User: The target is a DUF2203 family protein from Chloroflexota.

Target sequence: MERRQFTLDEANALVPWLEETFQRLANMRREQTDAQSRLDELLEHRGSNGSSSSNETMQQAQGNVDRLARLMEEGFQDILAEGIIVRDVATGLVDFPSQREGREVFLCWIRGEEPIDFWHETNRGFAHRQPL

Starting nanobody binder, numbered sequentially: QVQLVESGGGSAQPGGSLRLSCAVSGSTLNILALGWFRQAPGKQRELVARILYKSGRTNYADSVKGRFTISRDNGWNTVYLQSNSLKPEDSAVYYCNVTVEDFRELGGLQYWGQGTQVTVSS

Here is the predicted structure of the unmutated complex.
């Protein structure tokens, strides 16, 4: 078993897709936060109105939270399936395993960068990345 | 661990078809993707086709788009490559590949089959 090795060109070709994917994940995260706030509000007022209609509304709110969690997990899994290492989902920080001068390094990308301009050793992280 | 067994290789005439199959067994791992790669003598192994397990999204090498189709059975334990309109440049050893989740690092690990030869006569 082994990690997929990316050329710089292969990794750069995925950057537009990563931007779109992280934007979609960010949108779903905001929507889930809204759905969770709605659920919390309904639960806070449960004691004052425990009707069947109120319980069905809480079930729908819970269903939205669960659906968004599932969709976000699917988006995250799609990134992993390409062989990309996800370091931070919220900021959109990823590493691409690559070869440099006969050894494995990581091409480093964070959401908003275009093109990929940095790399680091496999035992280092974002703070120690170097220009290509 | 994961075992991958390819079949369906062999000889074809130009314009002919072959259907490659890969049986995936022995896995309790979270499968992320299934695919086919190929390697001709003196060349690097290249992606032919990949299908993502959850989304079903496919990716094809430009050289095979419109001619090859990747699919899987409903149980996802077999992945297929329908290879139509074969050309001599399609001759290679074809490898089945599976990507599984690496729980120790948030990334994917790949497993490879033994390979099956496809030869398209000139």
């Amino acid at each position: 078993m082994e990690r997929r090795q990316f050329t710089l060109d292969e990794a750069n070709a995925l950057v537009p897709w990563l931007e779109e994917t992280f934007q979609r994940l960010a949108n779903m995260r905001r929507e889930q936060t809204d759905a969770q706030s709605r659920l919390d509000e309904l639960l806070e007022h449960r004691g004052s109105n425990g009707s069947s209609s109120s319980n069905e509304t809480m079930q729908q709110a819970q269903g939205n939270v669960d659906r968004l969690a599932r969709l976000m997990e699917e988006g995250f899994q799609d990134i992993l399936a390409e062989g990309i290492i996800v370091r931070d989902v919220a900021t959109g920080l990823v590493d691409f395993p690559s070869q440099r001068e006969g050894r494995e390094v990581f091409l480093c990308w964070i959401r908003g960068e275009e093109p990929i301009d940095f790399w680091h050793e496999t035992n280092r992280g974002f703070a120690h990345r170097q220009p290509l | 661990q994961v075992q991958l067994v390819e079949s369906g290789g062999g000889s074809a005439q130009p314009g002919g078809s072959l259907r490659l199959s890969c049986a995936v067994s022995g896995s309790t791992l979270n499968i992320l993707a299934l695919g086919w790669f190929r390697q001709a003598p003196g060349k690097q192994r290249e992606l032919v086709a990949r299908i993502l397990y959850k989304s079903g999204r496919t990716n094809y090498a430009d050289s095979v788009k419109g001619r090859f189709t990747i699919s899987r059975d409903n149980g996802w334990n077999t992945v297929y490559l329908q290879s139509n309109s074969l050309k001599p440049e399609d001759s290679a050893v074809y490898y089945c590949n599976v990507t599984v989740e690496d729980f120790r690092e948030l990334g994917g690990l790949q497993y490879w089959g033994q390979g099956t030869q496809v030869t398209v006569s000139s």

Every structure and binding outcome discussed here is computed rather than measured.

In the first trial, the binder's T99, in CDR3, grazes target L80 and A81. Does T99Y reduce binding?

Expert: Yes, predicted binding falls, and the variant has no reliable pose. Tyrosine is probably too bulky this close to the target's helix. The starting design remains the parent, the best so far.

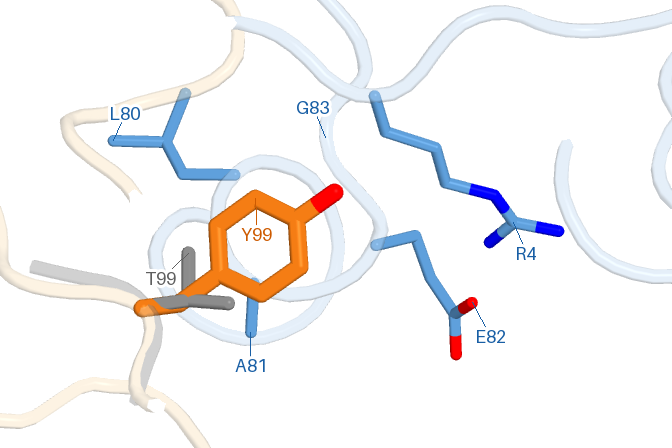
T99Y overlaid on the parent's pose near target L80 and A81, with the old side chain gray, the new one orange and target residues blue. The close-ups each come from a single predicted structure, whose polar contacts are dashed; the text counts only contacts that most of the models share.

User: Binder R57, in CDR2, rests against target W17 and forms a salt bridge with D78. What does R57E do to binding?

Expert: Decline, as predicted. No convincing pose emerges, possibly because glutamate puts a negative charge beside the target's acidic D78.

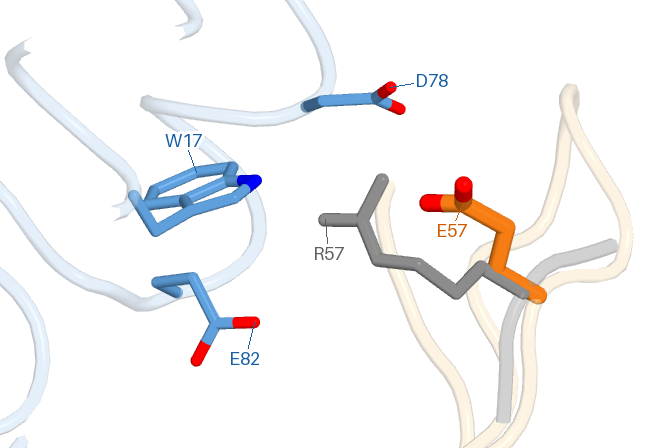
R57E on the parent's pose, with target W17, D78 and E82.

User: S55, also in CDR2, brushes target D78. Which way does affinity move with S55G?

Expert: Downward, in the prediction, with no dependable pose. So faint a contact hardly explains that, though glycine may loosen the loop.

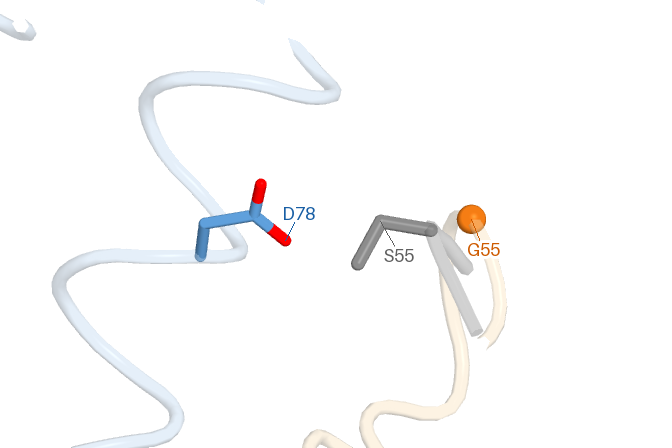
S55G on the parent's pose, with target D78.

User: R50, in CDR2, pairs with target E82 but lies near the similarly charged R4. Is R50I harmful or helpful?

Expert: Harmful, apparently: predicted binding drops and the pose becomes uncertain. Keeping the salt bridge probably matters more than relieving the repulsion.

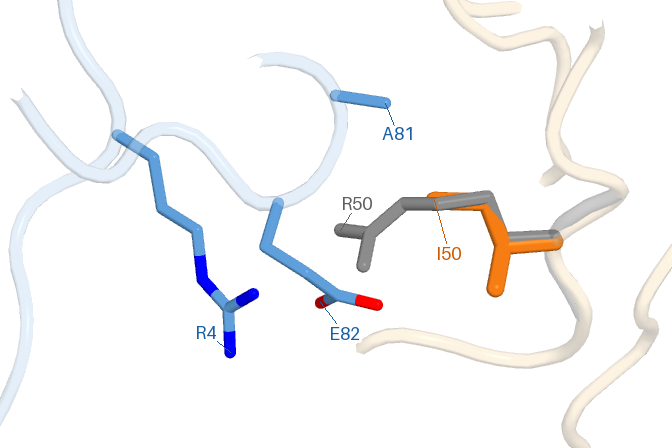
R50I on the parent's pose, with target R4, A81 and E82.

User: I'm thinking about K54L in CDR2 with L106F and Q110R in CDR3. K54 skims target E74. L106 and Q110 lie against target F76 and R4, and their backbones hydrogen-bond to V86 and E2, respectively. Worth it?

Expert: Probably, yes. A gain is predicted, and this becomes the parent. L54 packs against target E73, E74 and Q77. Both backbone bonds survive, though F106 lacks the F76 contact and R110 brings like charge against target R4. Elsewhere, binder R50 leaves R4 and R57 leaves W17. Leucine's broader packing may help, but the three changes share the credit.

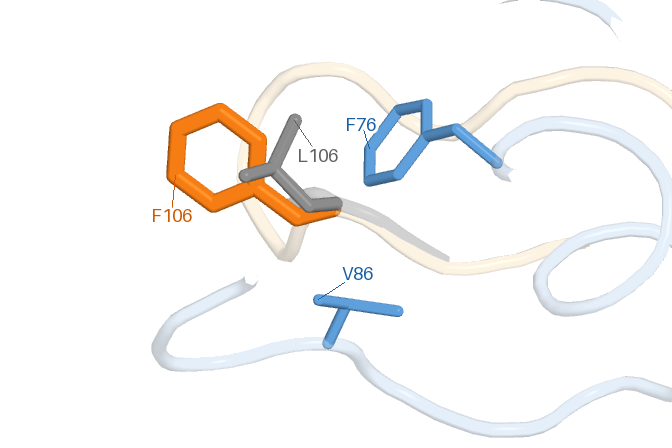
L106F with target F76 and V86.

User: G107, in CDR3, lightly touches target L80, I84 and I85. Does G107T reduce binding?

Expert: No, predicted binding rises sharply, making this the parent. T107 hydrogen-bonds to the backbone of target G83 and I84 and packs against I85. Binder G108 gains a backbone bond with L80, and L109 reaches R3. Threonine seems to suit this strand edge by offering a hydroxyl to the backbone and a methyl for packing.

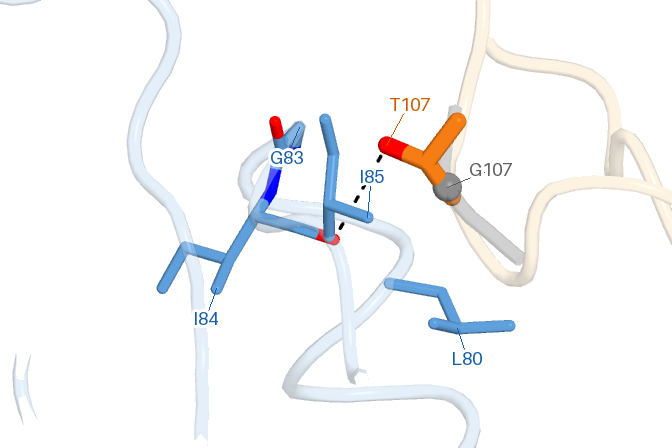
G107T with target L80, G83, I84 and I85.

User: L34 in CDR1 and Y53 in CDR2 make no lasting target contact, while L52 grazes target D78 and A81. What is the binding consequence of L34M, L52S and Y53K together?

Expert: None is predicted, so the parent stays. M34 and K53 make no lasting contact either, and S52 only brushes D78. These side chains probably contribute little to the interface.

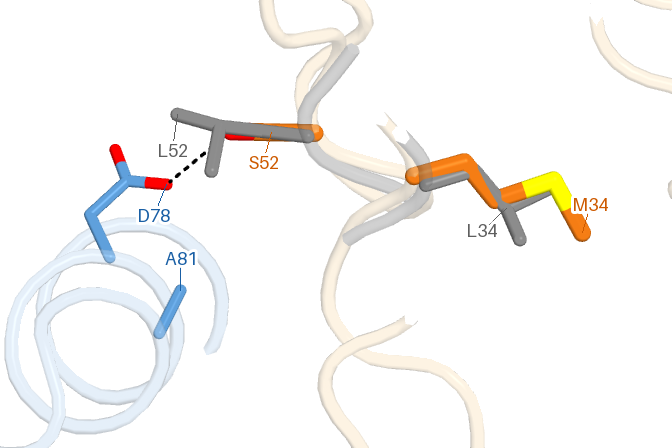
L52S and L34M with target D78 and A81.

User: In CDR3, T107 bonds to target G83 and I84 and touches I85, L109 covers target M1 and R3, and Y111 touches M1. Where does affinity go with T107I, L109F and Y111I?

Expert: Steeply downward, by prediction. I107 packs against target R3 and I85 but loses the hydrogen bonds. F109 adds E2, I111 keeps M1, and binder L54 loses Q77. The missing hydroxyl is a plausible cause, though no change is isolated.

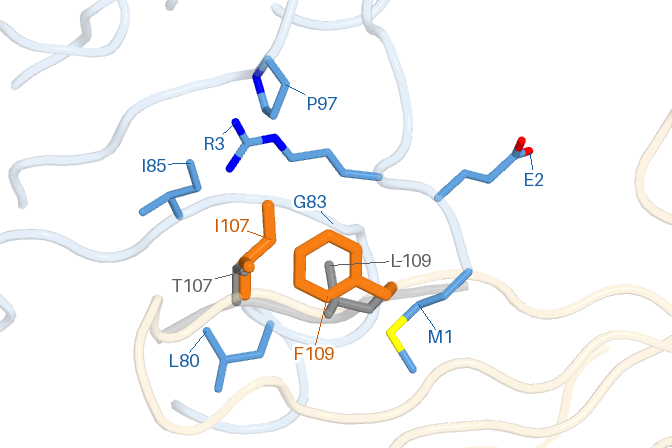
T107I and L109F with target M1, E2, R3, G83 and I85.

User: Binder T99 now sits against target A81. Is T99V harmful or helpful?

Expert: Neither, apparently; predicted binding holds, and the parent keeps threonine. Valine also packs against A81, suggesting that size matters here more than the hydroxyl.

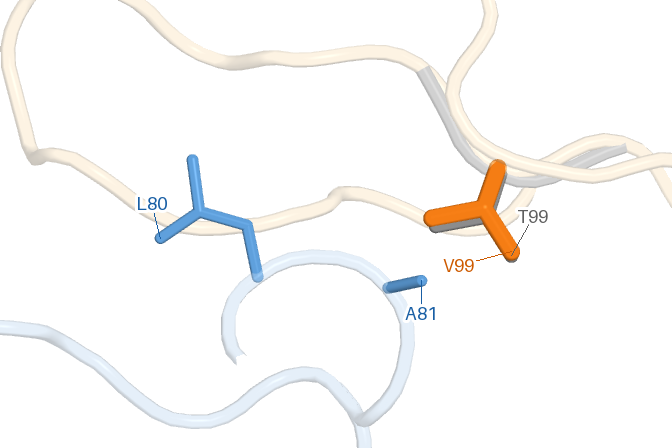
T99V with target L80 and A81.

User: Binder F106 makes a backbone hydrogen bond with target V86. Is F106V worth trying?

Expert: Probably not; binding is predicted to fall heavily, with no reliable pose. Valine could make the same backbone bond, so that contact doesn't explain it. Perhaps it is too short to fill the space that leucine and phenylalanine occupy.

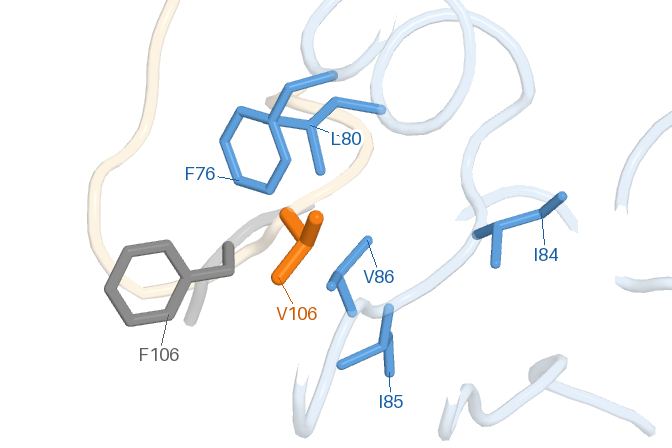
F106V on the parent's pose, with target F76, L80 and V86.

User: Binder F106, G108 and R110 make backbone bonds with target V86, L80 and E2, respectively, and R110 also lies against R4. Does combining F106L, G108A and R110D reduce binding?

Expert: Yes, predicted binding drops greatly, and no credible pose remains. Alanine might crowd the loop, or aspartate might disturb its pairing with target E2, but the effects can't be separated.

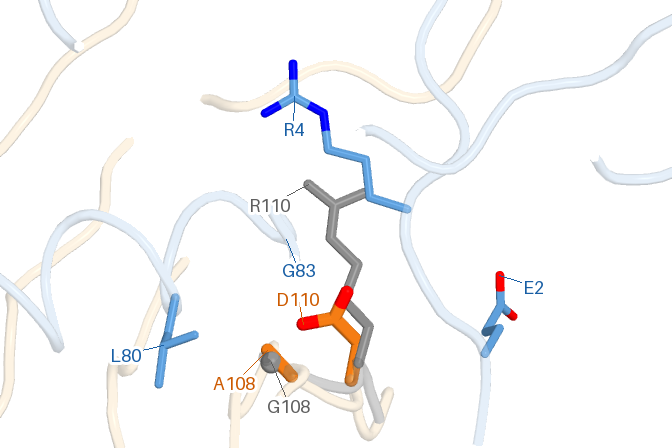
R110D and G108A with target E2, R4, L80 and G83.

User: Binder R57 still forms its salt bridge with target D78. A verdict on the effect of R57S?

Expert: None, according to the prediction, and R57 stays. Serine makes no stable contact, so the bridge looks dispensable in this parent. The earlier R57E decline may reflect added negative charge, although that parent was different.

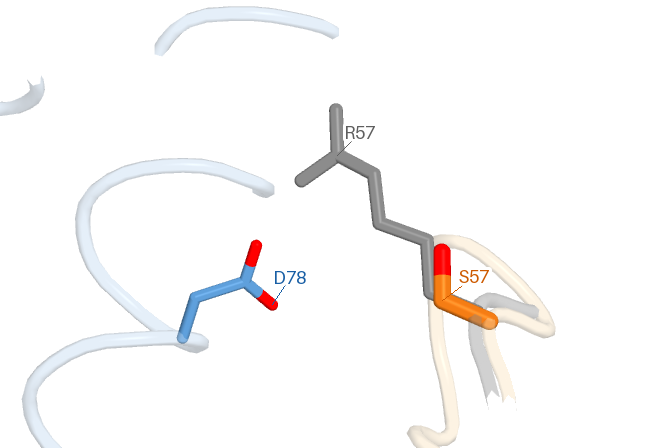
R57S with target D78.

User: N30, in CDR1, has no regular target contact, while F106 and R110 hold target V86 and E2 by the backbone. Which direction does affinity take with N30G, F106L and R110D?

Expert: Far downward, as modelled, without a trustworthy pose. G108 is intact here, so suspicion falls on the shared F106L and R110D. Leucine was compatible with the starting pose, making aspartate the likelier cause, though neither is tested alone in this parent.

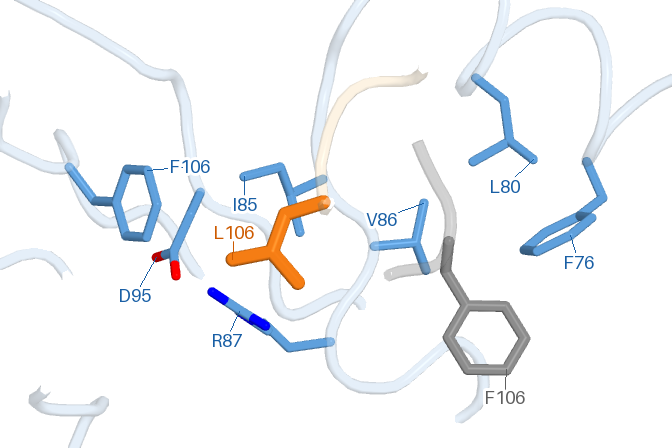
F106L on the parent's pose, with target F76, L80 and V86.

User: E101, in CDR3, packs against target L80. Is E101R harmful or helpful?

Expert: Helpful, apparently: predicted binding improves, and this becomes the parent. R101 forms a salt bridge with target E73 and lies across F76 and L80, while binder E105 regains its bridge with R3. Arginine's long stem probably suits the hydrophobic patch while its charged tip reaches the acid.

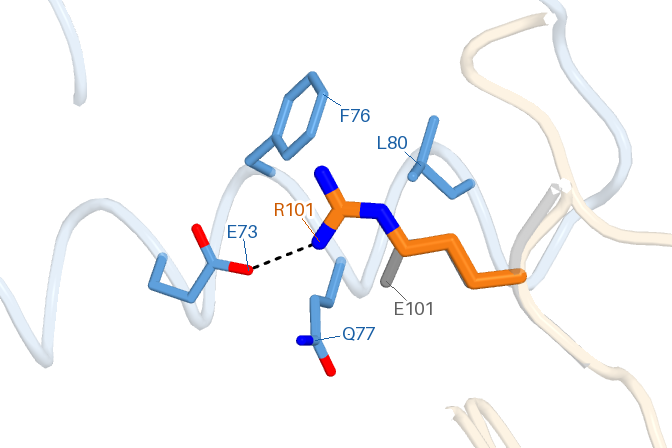
E101R with target E73, F76, Q77 and L80.

User: I'm considering V100I in CDR3, where valine has no persistent target contact. Worth it?

Expert: Not for binding; no change is expected, so V100 stays. Isoleucine doesn't engage the target either, presumably leaving its extra carbon unused.

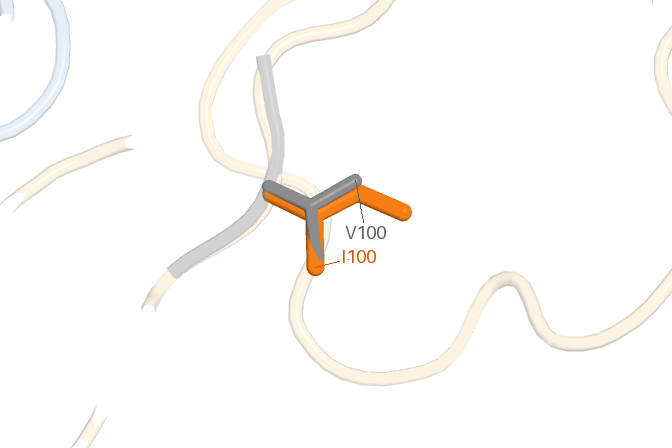
V100I, with no target residue near enough to draw.

User: L32, in CDR1, packs against target Q77, L80 and A81. Binder L52 skims D78 and A81, and L54 covers E73, E74 and Q77. Does the set L32A, L52F and L54F reduce binding?

Expert: Yes, a large loss is predicted. A32 keeps only target A81, F52 packs against D78 and A81, and F54 loses E73. Binder R101 and F106 both lose target F76, R101 picks up Q77, and R50 nears R4. Together, the changes seem to spoil the fit along the helix.

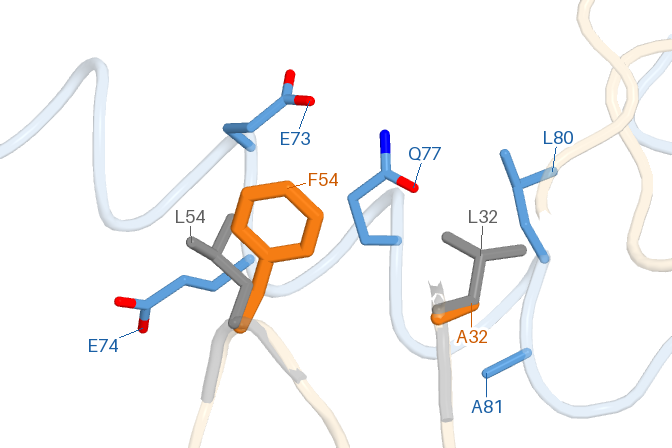
L54F and L32A with target E73, E74, Q77, L80 and A81.

User: Binder T99 rests against target A81. What does T99F do to binding?

Expert: Decline, and a large one is predicted, with no settled pose. Since tyrosine also fares poorly and valine is tolerated, an aromatic ring probably doesn't fit.

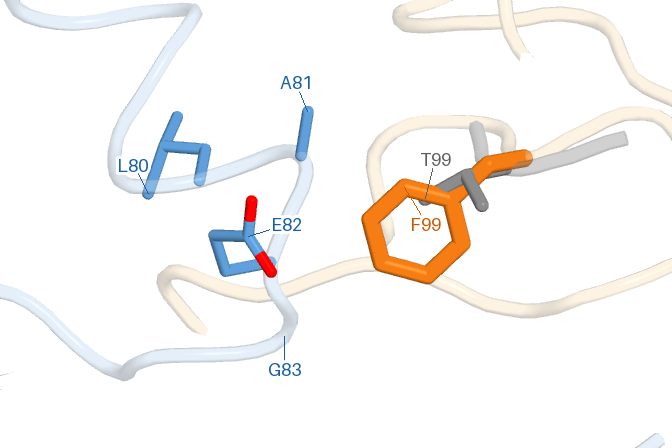
T99F with target L80, A81, E82 and G83.

User: Binder L32 nestles against target Q77, L80 and A81. Which way does affinity move with L32R?

Expert: Sharply downward, in the prediction, and no reliable pose is found. Arginine would probably bury a charge against the nonpolar L80 and A81.

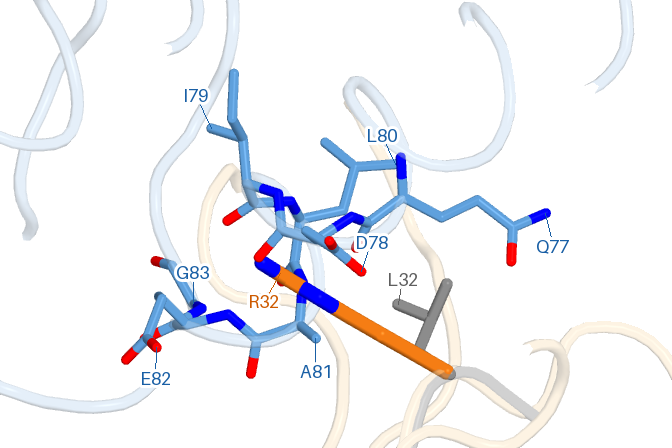
L32R on the parent's pose, with target Q77, L80 and A81.

User: Which design is best overall, and what does this target want?

Expert: The best carries K54L, E101R, L106F, G107T and Q110R. It is predicted to bind far better than the start, with a confidently modelled interface.

Its sequence is: QVQLVESGGGSAQPGGSLRLSCAVSGSTLNILALGWFRQAPGKQRELVARILYLSGRTNYADSVKGRFTISRDNGWNTVYLQSNSLKPEDSAVYYCNVTVRDFREFTGLRYWGQGTQVTVSS

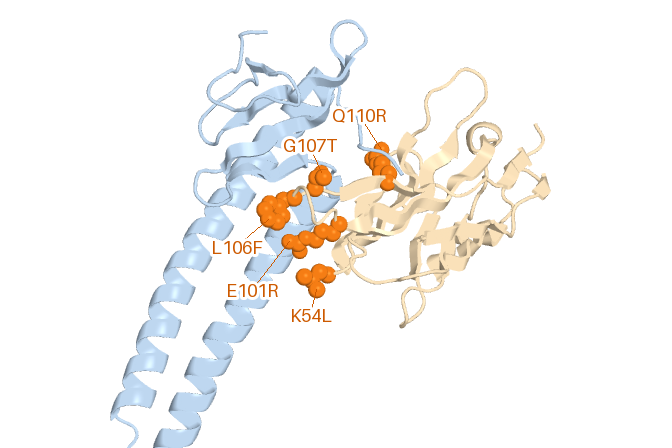
The final complex, with the target pale blue, the binder pale orange and side chains that differ from the start as orange spheres.

The predictions favor a CDR3 that hydrogen-bonds to the target's backbone, with binder 106 meeting V86, 107 meeting G83 and I84, 108 meeting L80, and 110 meeting E2. Threonine at 107 gives the largest predicted gain from a single change. Position 106 appears to need a large hydrophobic side chain, and binder L109 and Y111 cover the target's N-terminus.

Along the target's helix, they favor leucine at binder 32 and 54, though 54 is only changed in combinations, and a small residue at 99. Arginines at 50 and 101 pair with target E82 and E73, while the one at 57 appears optional.

They disfavor aromatics at binder 99, arginine at 32, isoleucine at 50, glycine at 55, glutamate at 57 and valine at 106. Combinations that remove the hydroxyl at 107 or put aspartate at 110 also fare poorly.